The target is an Xre-like helix-turn-helix antitoxin protein from Leisingera sp., and the binder is a nanobody, a single antibody domain that grips mainly with three loops, CDR1, CDR2 and CDR3.

Target sequence: MTVDEDELRAIMGAVQRLFALWQLTDEQSAVLLGVTEKTWVRFRSGDHDGPIAADIWKRAANLLSIHASLQVLIGKPQCLKWIHRPNSAPMFAGQSALNTMIDGGLPAIERVKEYLQAELAQ
Starting nanobody: QVQLQESGGGLVQAGGSLRLSCTASGRLFRNSLMGWFRQAPGKEREFVATVIGNLELTDYADSVKGRFTISRDNAKNTVYLQMNSLKPEDTAVYYCAAVLNLERPGSGSSWYWGQGTQVTVSS

A model of the two together, with the target as the first chain:
């Protein structure tokens, strides 16, 4: 599966900016995106090859959707802090959303996105 | 089903400024991504800037950082590119682009592209 180079650049640039605003380490960023830390550092510098795995694309899209939902639900600046806060909702069970997603990978990222979208619908 | 229309291009002297506008006809989600790309003759299209929603999640190519500013008016479905301190190497056709379906991860690209507007910077 290939994605247009321009589309890849735009999406990955947006993800890079989001991770900077979330103040993630390179290690956290790599795990969330499903890549090695070395690959993440190359992406961060704007140096990446063309095609990427569908899994990485899905992670990127879901993380951007999470941020968009948070901006609507709670606004700035709290939308940037929410992912770090311990959360007692059943799906987080006292973990932060960030750690939930790091531990659970793409399925957990999808669940967090769905959780926030359900909150928007209420 | 969405069309993008750019405007604001033209001829300008080096060091000058231009402001590009891009208006979407059709539905945009509030969390959509809009942005600008450019293509000089004989070169590949390159990324310029993007913005998501009404928020300050923006990204810029290194070559334009500090000189160009992207902004968005969601009420008008319009994105702007303020281009200052223009250089001859900024000469290109500038394309507006938008992703309307951030809510459908895993599908193919859903980018929409405008027809482009010419920016020419003379020395």
């Amino acid at each position: 599966m290939t994605v247009d180079e321009d589309e890849l650049r735009a999406i990955m640039g947006a993800v890079q900016r989001l991770f900077a605003l979330w103040q993630l380490t390179d290690e956290q960023s790599a795990v969330l995106l499903g890549v090695t830390e070395k690959t993440w550092v190359r992406f961060r510098s704007g140096d990446h090859d063309g095609p990427i795995a569908a899994d990485i694309w899905k992670r990127a899209a879901n993380l951007l959707s999470i941020h968009a939902s948070l901006q609507v639900l709670i606004g700035k600046p709290q939308c940037l802090k929410w992912i770090h806060r311990p959360n007692s909702a059943p799906m987080f069970a006292g973990q932060s959303a960030l750690n939930t997603m790091i531990d659970g990978g793409l399925p957990a990222i999808e669940r967090v996105k769905e959780y926030l979208q359900a909150e928007l619908a209420q | 089903q969405v069309q993008l229309q750019e405007s604001g291009g033209g001829l300008v002297q080096a060091g000058g400024s231009l402001r590009l506008s891009c208006t979407a006809s059709g539905r945009l989600f509030r969390n959509s991504l809009m942005g600008w790309f450019r293509q000089a003759p004989g070169k590949e299209r390159e990324f310029v800037a993007t913005v998501i929603g009404n928020l300050e999640l923006t990204d810029y190519a290194d070559s334009v950082k500090g000189r160009f500013t992207i902004s968005r008016d969601n009420a008008k479905n319009t994105v702007y590119l303020q281009m200052n301190s223009l250089k001859p190497e900024d000469t290109a056709v500038y394309y507006c682009a938008a992703v309307l379906n951030l809510e459908r991860p895993g599908s193919g690209s859903s980018w929409y592209w405008g027809q482009g507007t010419q920016v020419t910077v003379s020395s």

Residues are counted straight along each chain. Look first at the site. It lies mostly on target helices and mixes greasy residues (A10, L18, L64) with charged ones (D4, D6, R9, K76). In the starting design, the binder's R45 forms a salt bridge with target D4 and D6, D59 pairs with R9, and E56 pairs with K76. Binder F37 and W113 rest on D6, F47 on R9 and A10, and L57 on R17 and L18. CDR3 adds W111, against E7 and A10.

All of this, contacts and effects alike, is computed by a structure prediction model, not measured, and real binding may differ. Each variant starts from the best design so far, "the parent", and replaces it only by ranking higher.

Problem: Three mutations arrive together in CDR3: P105->A, G106->Y and W111->F. One removes a rigid proline, one adds an aromatic ring, and one trims a large ring to a smaller one. What is the combined effect?

Solution: The variant ranks far higher and becomes the parent. Y106 now lies against target W57 and K58, where G106 had no steady contact. F111 keeps W111's contacts with E7 and A10 and adds I11, while A105 loses P105's contact with A61. The new aromatic contact probably helps, but the three mutations can't be separated.

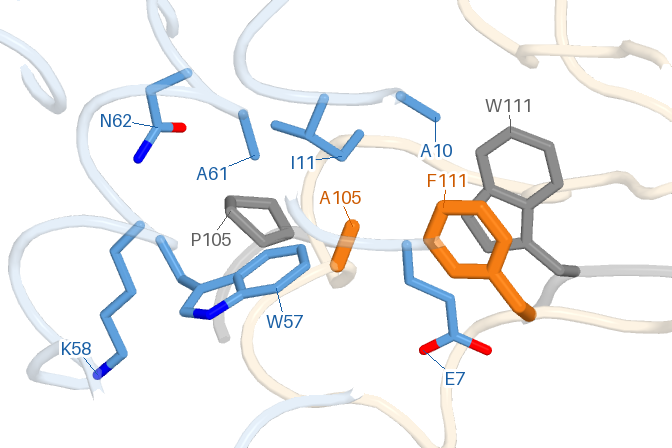
Close-up of W111->F and P105->A near target residues E7, A10, I11, W57, K58, A61 and N62, with the old side chains gray, the new ones orange and the target's residues blue. Here and below, any dashes link polar atoms that lie close in one sampled model; some don't hold up in repeat predictions, and the text doesn't count them.

Problem: In CDR2, L57->F exchanges one greasy side chain for a larger, aromatic one. Does the extra size matter?

Solution: It does: the variant scores far below the parent. L57 rests on target R17 and L18, but with F57 the model finds no placement it trusts, so no new contacts can be read. Perhaps the ring is too bulky for the space leucine fills.

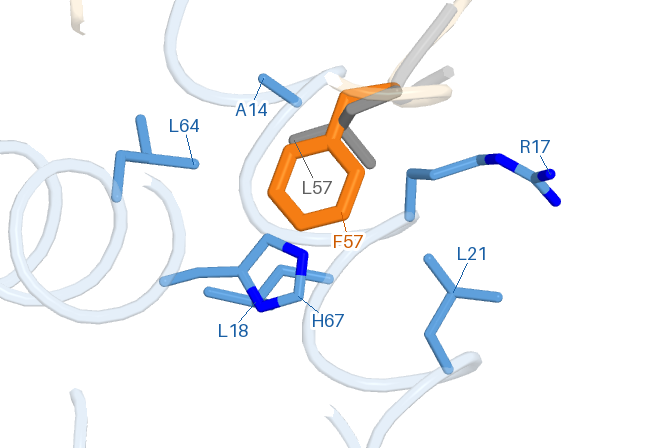
Close-up of L57->F, with target residues A14, R17, L18, L21, L64 and H67.

Problem: T50->N, also in CDR2, replaces a small side chain carrying a methyl group with a more polar amide. Can this position take it?

Solution: Predicted affinity is far lower. In the parent, T50 sits against target A10; in the variant, the binding pose is no longer reliable. Since alanine offers only a small greasy surface, an amide is likely a poorer neighbour for it than threonine's methyl.

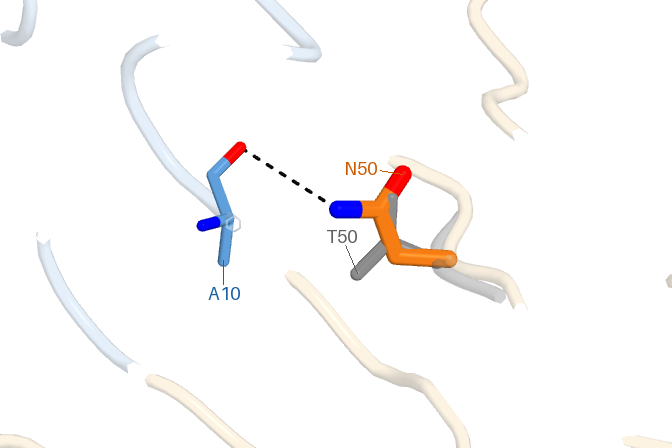
Close-up of T50->N beside target residue A10.

Problem: Three CDR3 mutations come at once: L102->V, E103->S and G108->K. Where does this set land?

Solution: Below the parent, by a plain margin. V102 keeps L102's contact with target L64 and adds I11. S103, however, gives up E103's contact with K113 and hydrogen bond to Q117, and only grazes A61 and S65. K108 finds no steady partner. In CDR2, L57 gains H67 while L55 loses Q71. The weakened hold at 103 may contribute, but no single mutation can be blamed.

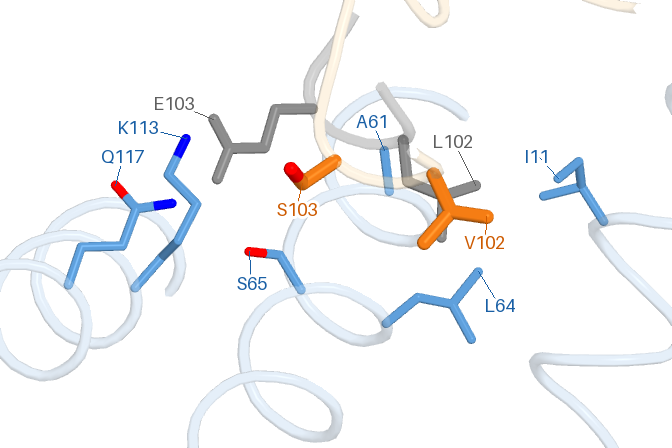
Close-up of L102->V and E103->S, with target residues I11, A61, L64, S65, K113 and Q117.

Problem: Y106->I keeps a sizeable greasy side chain in CDR3 but removes the aromatic ring. Is greasiness enough?

Solution: Not quite, it seems, as the variant is expected to be a weaker binder. I106 still touches target W57 and K58, and even adds A61, so a longer contact list doesn't mean a better rank. A likely reason is that an aromatic ring suits tryptophan and lysine better than a branched aliphatic chain.

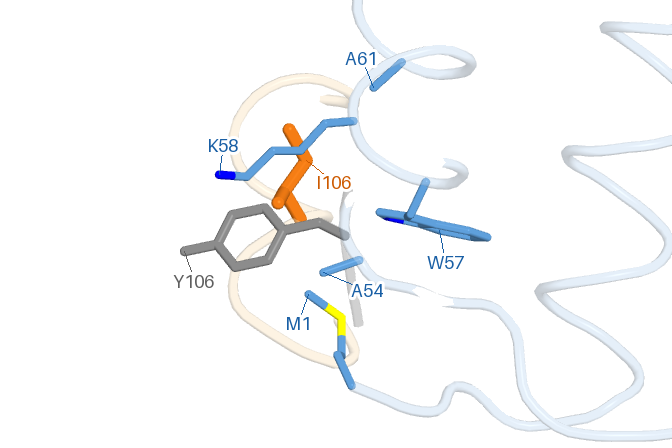
Close-up of Y106->I, with target residues M1, A54, W57, K58 and A61.

Problem: L102->V, A105->L and F111->K change CDR3 together. Two adjust greasy side chains; the third puts a positive charge where a ring was. What follows?

Solution: The set is predicted to diminish binding severely. The parent's L102 rests on target L64 and its F111 on E7, A10 and I11, but the model offers no dependable pose for the variant. Charge at 111 is a plausible cause, though this trio can't prove it.

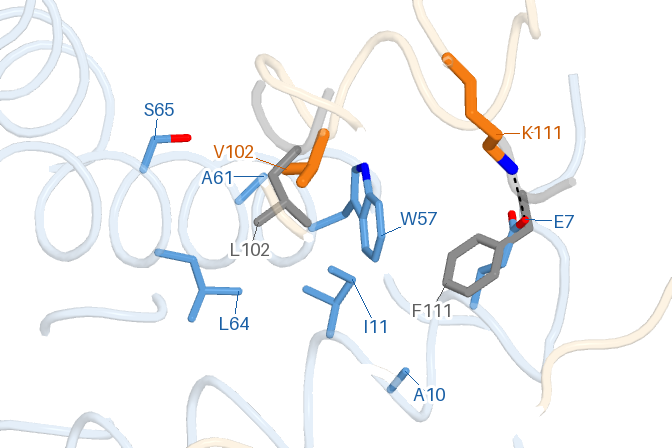
Close-up of L102->V and F111->K, with target residues E7, A10, I11, W57, A61, L64 and S65.

Problem: Now F111->K stands alone. Target E7 is acidic, so could a lysine here make up for the lost ring?

Solution: No, the variant ranks far lower. F111 touches E7, A10 and I11, and with K111 the predicted complex loses its footing. The likely cost is a charged chain placed against greasy A10 and I11, and this one mutation is enough to sink the parent.

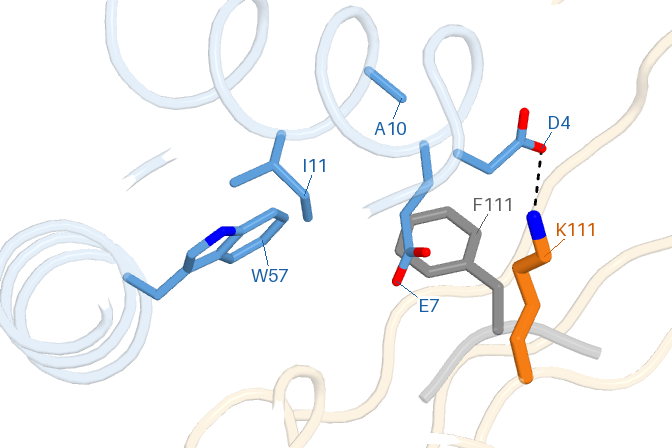
Close-up of F111->K, with target residues D4, E7, A10, I11 and W57.

Problem: N31->W puts a very large aromatic side chain in CDR1, while G108->S adds a small polar one in CDR3. How does the pair fare?

Solution: It scores far below the parent. N31 only brushes target S65 and A68, and G108 only brushes E7, yet the variant has no trustworthy pose. Tryptophan's bulk is the more obvious suspect, but the two mutations were never tested apart.

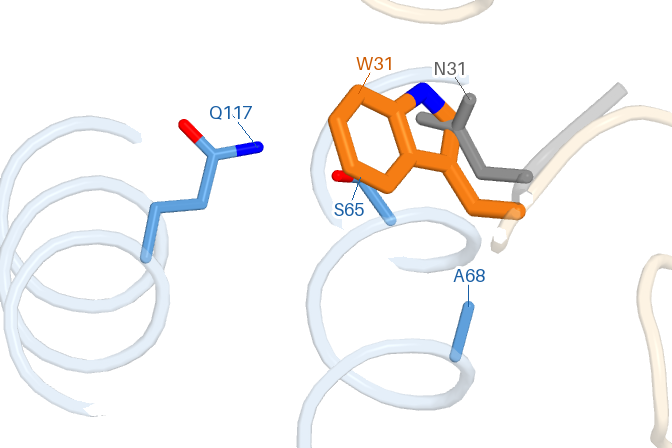
Close-up of N31->W, with target residues S65, A68 and Q117.

Problem: S107->T adds a single methyl group in CDR3. Is so small a mutation felt?

Solution: Hardly: it ranks level with the parent, which stays in place. Neither S107 nor T107 has a steady target contact, which probably explains the indifference. Elsewhere, T50 loses its contact with target A10, without visible cost.

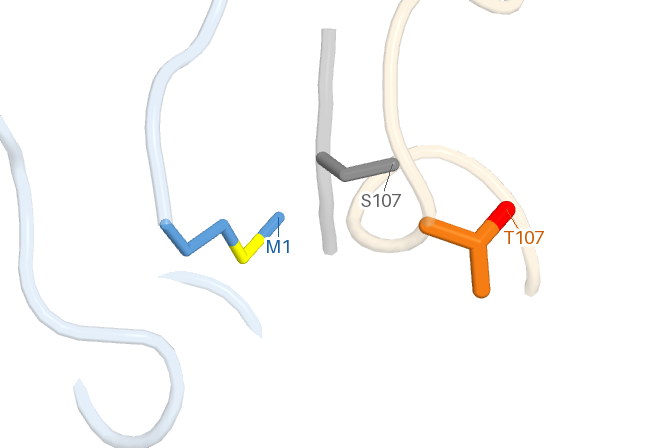
Close-up of S107->T, with target residue M1.

Problem: F111->Y keeps the ring and adds just one hydroxyl group. Is that close enough to phenylalanine?

Solution: Predicted affinity drops sharply. F111's contacts with target E7, A10 and I11 can't be traced to Y111, because the model has no confidence in where the variant sits. The added polar group may be unwelcome beside A10 and I11.

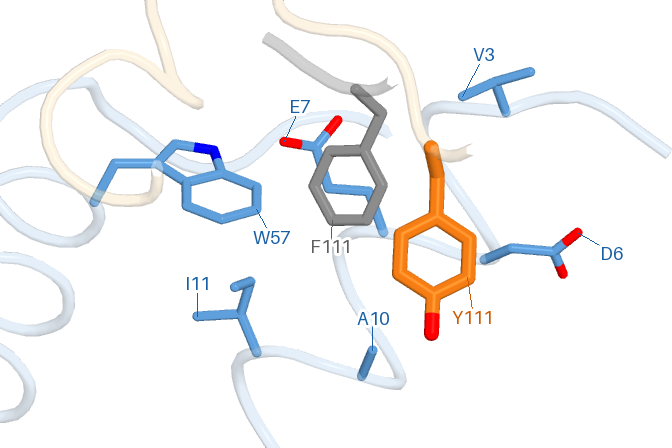
Close-up of F111->Y, with target residues V3, D6, E7, A10, I11 and W57.

Problem: T58->W enlarges a CDR2 side chain, and F111->R places a positive charge in CDR3. What becomes of the two together?

Solution: They are expected to make a much weaker binder. The parent's T58 uses its backbone to hydrogen-bond target R17, and F111 holds E7, A10 and I11; the variant gives no pose to rely on. K111 alone failed as badly, so R111's charge is a reasonable suspect, while the effect of W58 remains unknown.

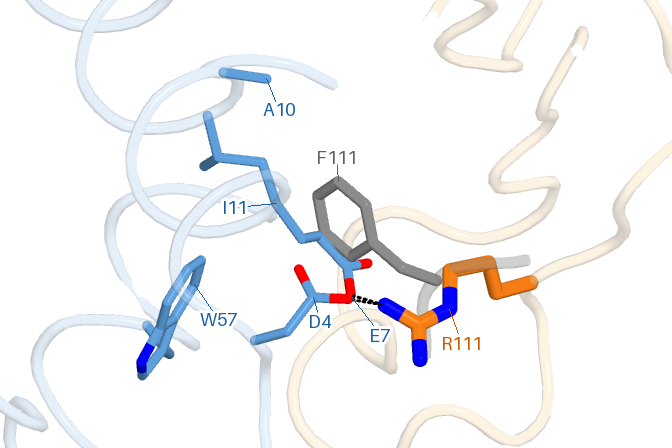
Close-up of F111->R, with target residues D4, E7, A10, I11 and W57.

Problem: D59->F, in CDR2, trades a negative charge for a greasy ring. Can contact area stand in for charge?

Solution: The variant ranks far lower, so apparently not. D59 makes a salt bridge with target R9 and touches G13 and R17. F59 keeps only G13, although L57 gains H67. Losing the partner for R9's positive charge is the likely reason.

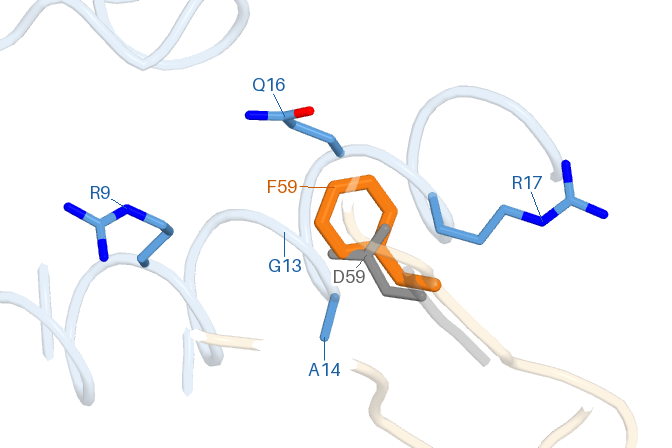
Close-up of D59->F, with target residues R9, G13, A14, Q16 and R17.

Problem: T50->N returns, this time with L57->I, which only moves a branch in the greasy side chain. Does the company change the result?

Solution: It doesn't rescue it: the pair falls far below the parent. T50's contact with target A10 and L57's with R17 and L18 give way to a pose too uncertain to read. N50 alone did the same, so it may account for the whole loss, and I57 can't be judged.

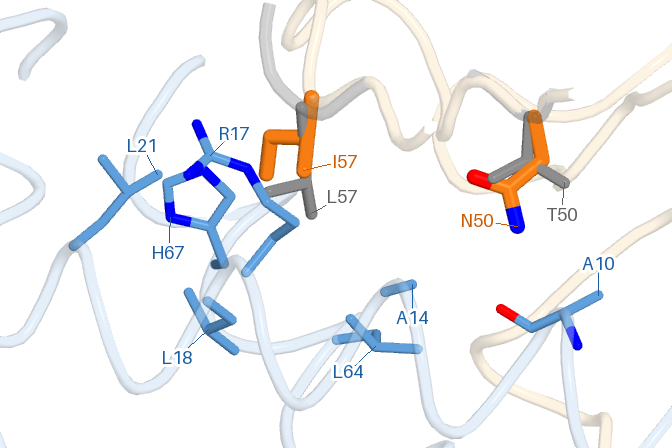
Close-up of L57->I and T50->N, with the variant laid onto the earlier design's pose and target residues A10, A14, R17, L18, L21, L64 and H67.

Problem: E56->D shortens an acid in CDR2, and E103->S swaps an acid for a small polar side chain in CDR3. What do the two do together?

Solution: They rank higher, and the variant becomes the parent. D56 keeps the salt bridge with target K76 and adds a hydrogen bond to Q71. S103 keeps E103's hydrogen bond to Q117, gains one to S65, and bonds K113 through its backbone. L57 picks up H67, while L55 loses A68. The fuller set of polar contacts probably helps, but credit can't be divided.

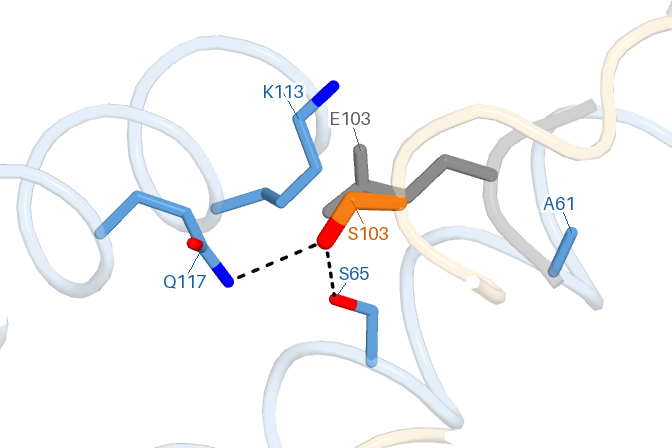
Close-up of E103->S, with target residues A61, S65, K113 and Q117.

Problem: R30->S, in CDR1, replaces a long, charged side chain with a short, neutral one. Is reach being thrown away?

Solution: Some is, yet the variant is predicted to boost binding and becomes the parent. R30 lies against target V72 and L120; S30 merely brushes A68 and V72, and S103 loses its hydrogen bond to S65. The contacts alone don't explain the gain. One possibility is that a positive charge is poorly matched to greasy V72 and L120.

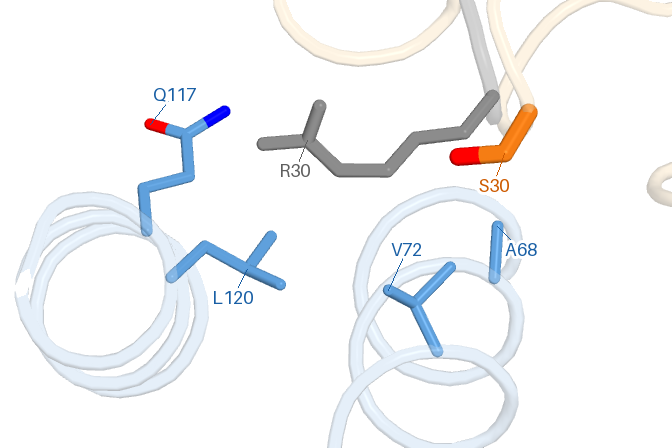
Close-up of R30->S, with target residues A68, V72, Q117 and L120.

Problem: Three mutations span two loops: L57->E in CDR2, with Y106->W and F111->W in CDR3. Do a new charge and two larger rings suit the site?

Solution: The variant scores far below the parent, this time with a readable pose. E57 gains a salt bridge with target K76 but loses R17 and L18, keeping H67. W106 adds W57 to K58, whereas W111 loses A10 and W57. T50 also loses A10, I52 loses L64, and D56 loses its hydrogen bond to H67. A charge replacing leucine's greasy contact may be costly, but the three are not separated.

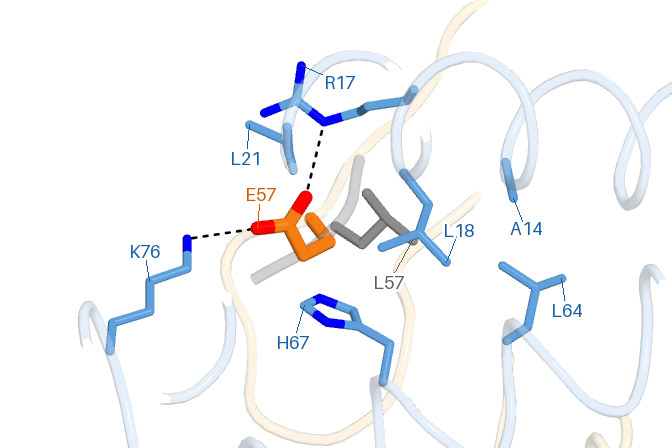
Close-up of L57->E, with target residues A14, R17, L18, L21, L64, H67 and K76.

Problem: L55->G strips a CDR2 position of its whole side chain. What is leucine worth here?

Solution: Less than nothing, by this prediction: the variant ranks higher and becomes the parent. L55 has no steady target contact, and G55 just brushes Q71. Neighbouring D56 gains a hydrogen bond to Q71 but loses its salt bridge with K76. Perhaps a greasy side chain without a partner is simply better removed.

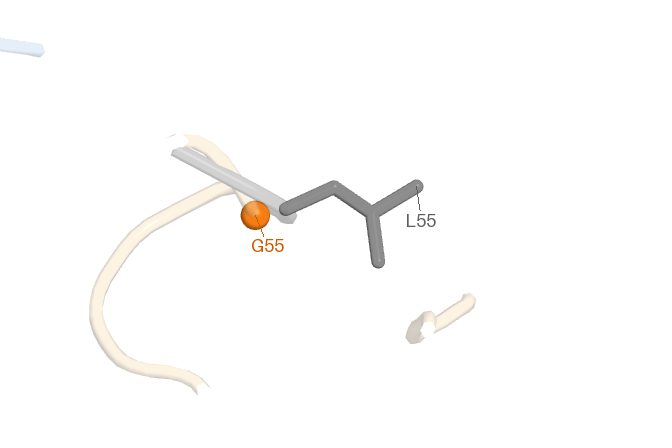
Close-up of L55->G, where no target residue is close enough to be drawn.

That last variant is the best design overall, and it ranks far above the start. It carries R30->S, L55->G, E56->D, E103->S, P105->A, G106->Y and W111->F.

Final nanobody: QVQLQESGGGLVQAGGSLRLSCTASGRLFSNSLMGWFRQAPGKEREFVATVIGNGDLTDYADSVKGRFTISRDNAKNTVYLQMNSLKPEDTAVYYCAAVLNLSRAYSGSSFYWGQGTQVTVSS

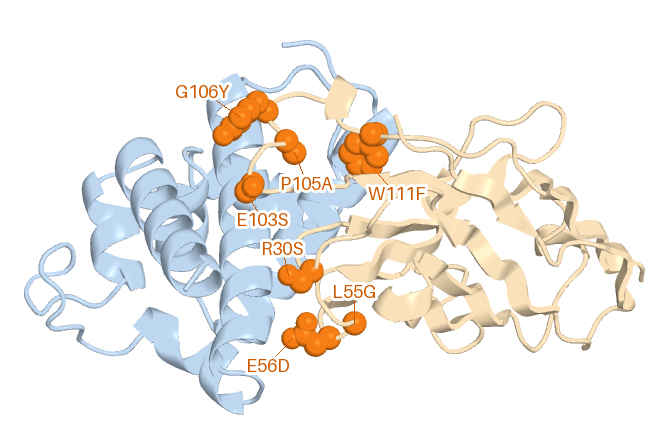
The whole final complex, with the target pale blue, the binder pale orange, and the side chains that differ from the start shown as orange spheres.

So what does this target want from a binder? The predictions favor phenylalanine at 111, against E7, A10 and I11: lysine and tyrosine each fail there alone, and arginine fails in company. At 106 they favor tyrosine over isoleucine, beside K58 and W57. Position 57 wants leucine against R17 and L18; phenylalanine fails alone, while isoleucine and glutamate fail only in combinations. Position 50 wants threonine rather than asparagine near A10, and 59 wants an acid for R9.

At 56, a short acid reaching Q71 and K76 looks good, as does serine at 103 near K113 and Q117. These two won together, though, and S103 also appeared in a losing set. Small residues are favored at 30 and 55, and 107 seems indifferent between serine and threonine. The framework contacts, R45 with D4 and D6, and F37, F47 and W113 nearby, run through the final design but were never varied.

What should be avoided? Positive charge or added polarity at 111, a lost acid at 59, and extra bulk at 57. One blemish remains for a future design: binder E44 sits close to target E5, and like charges repel.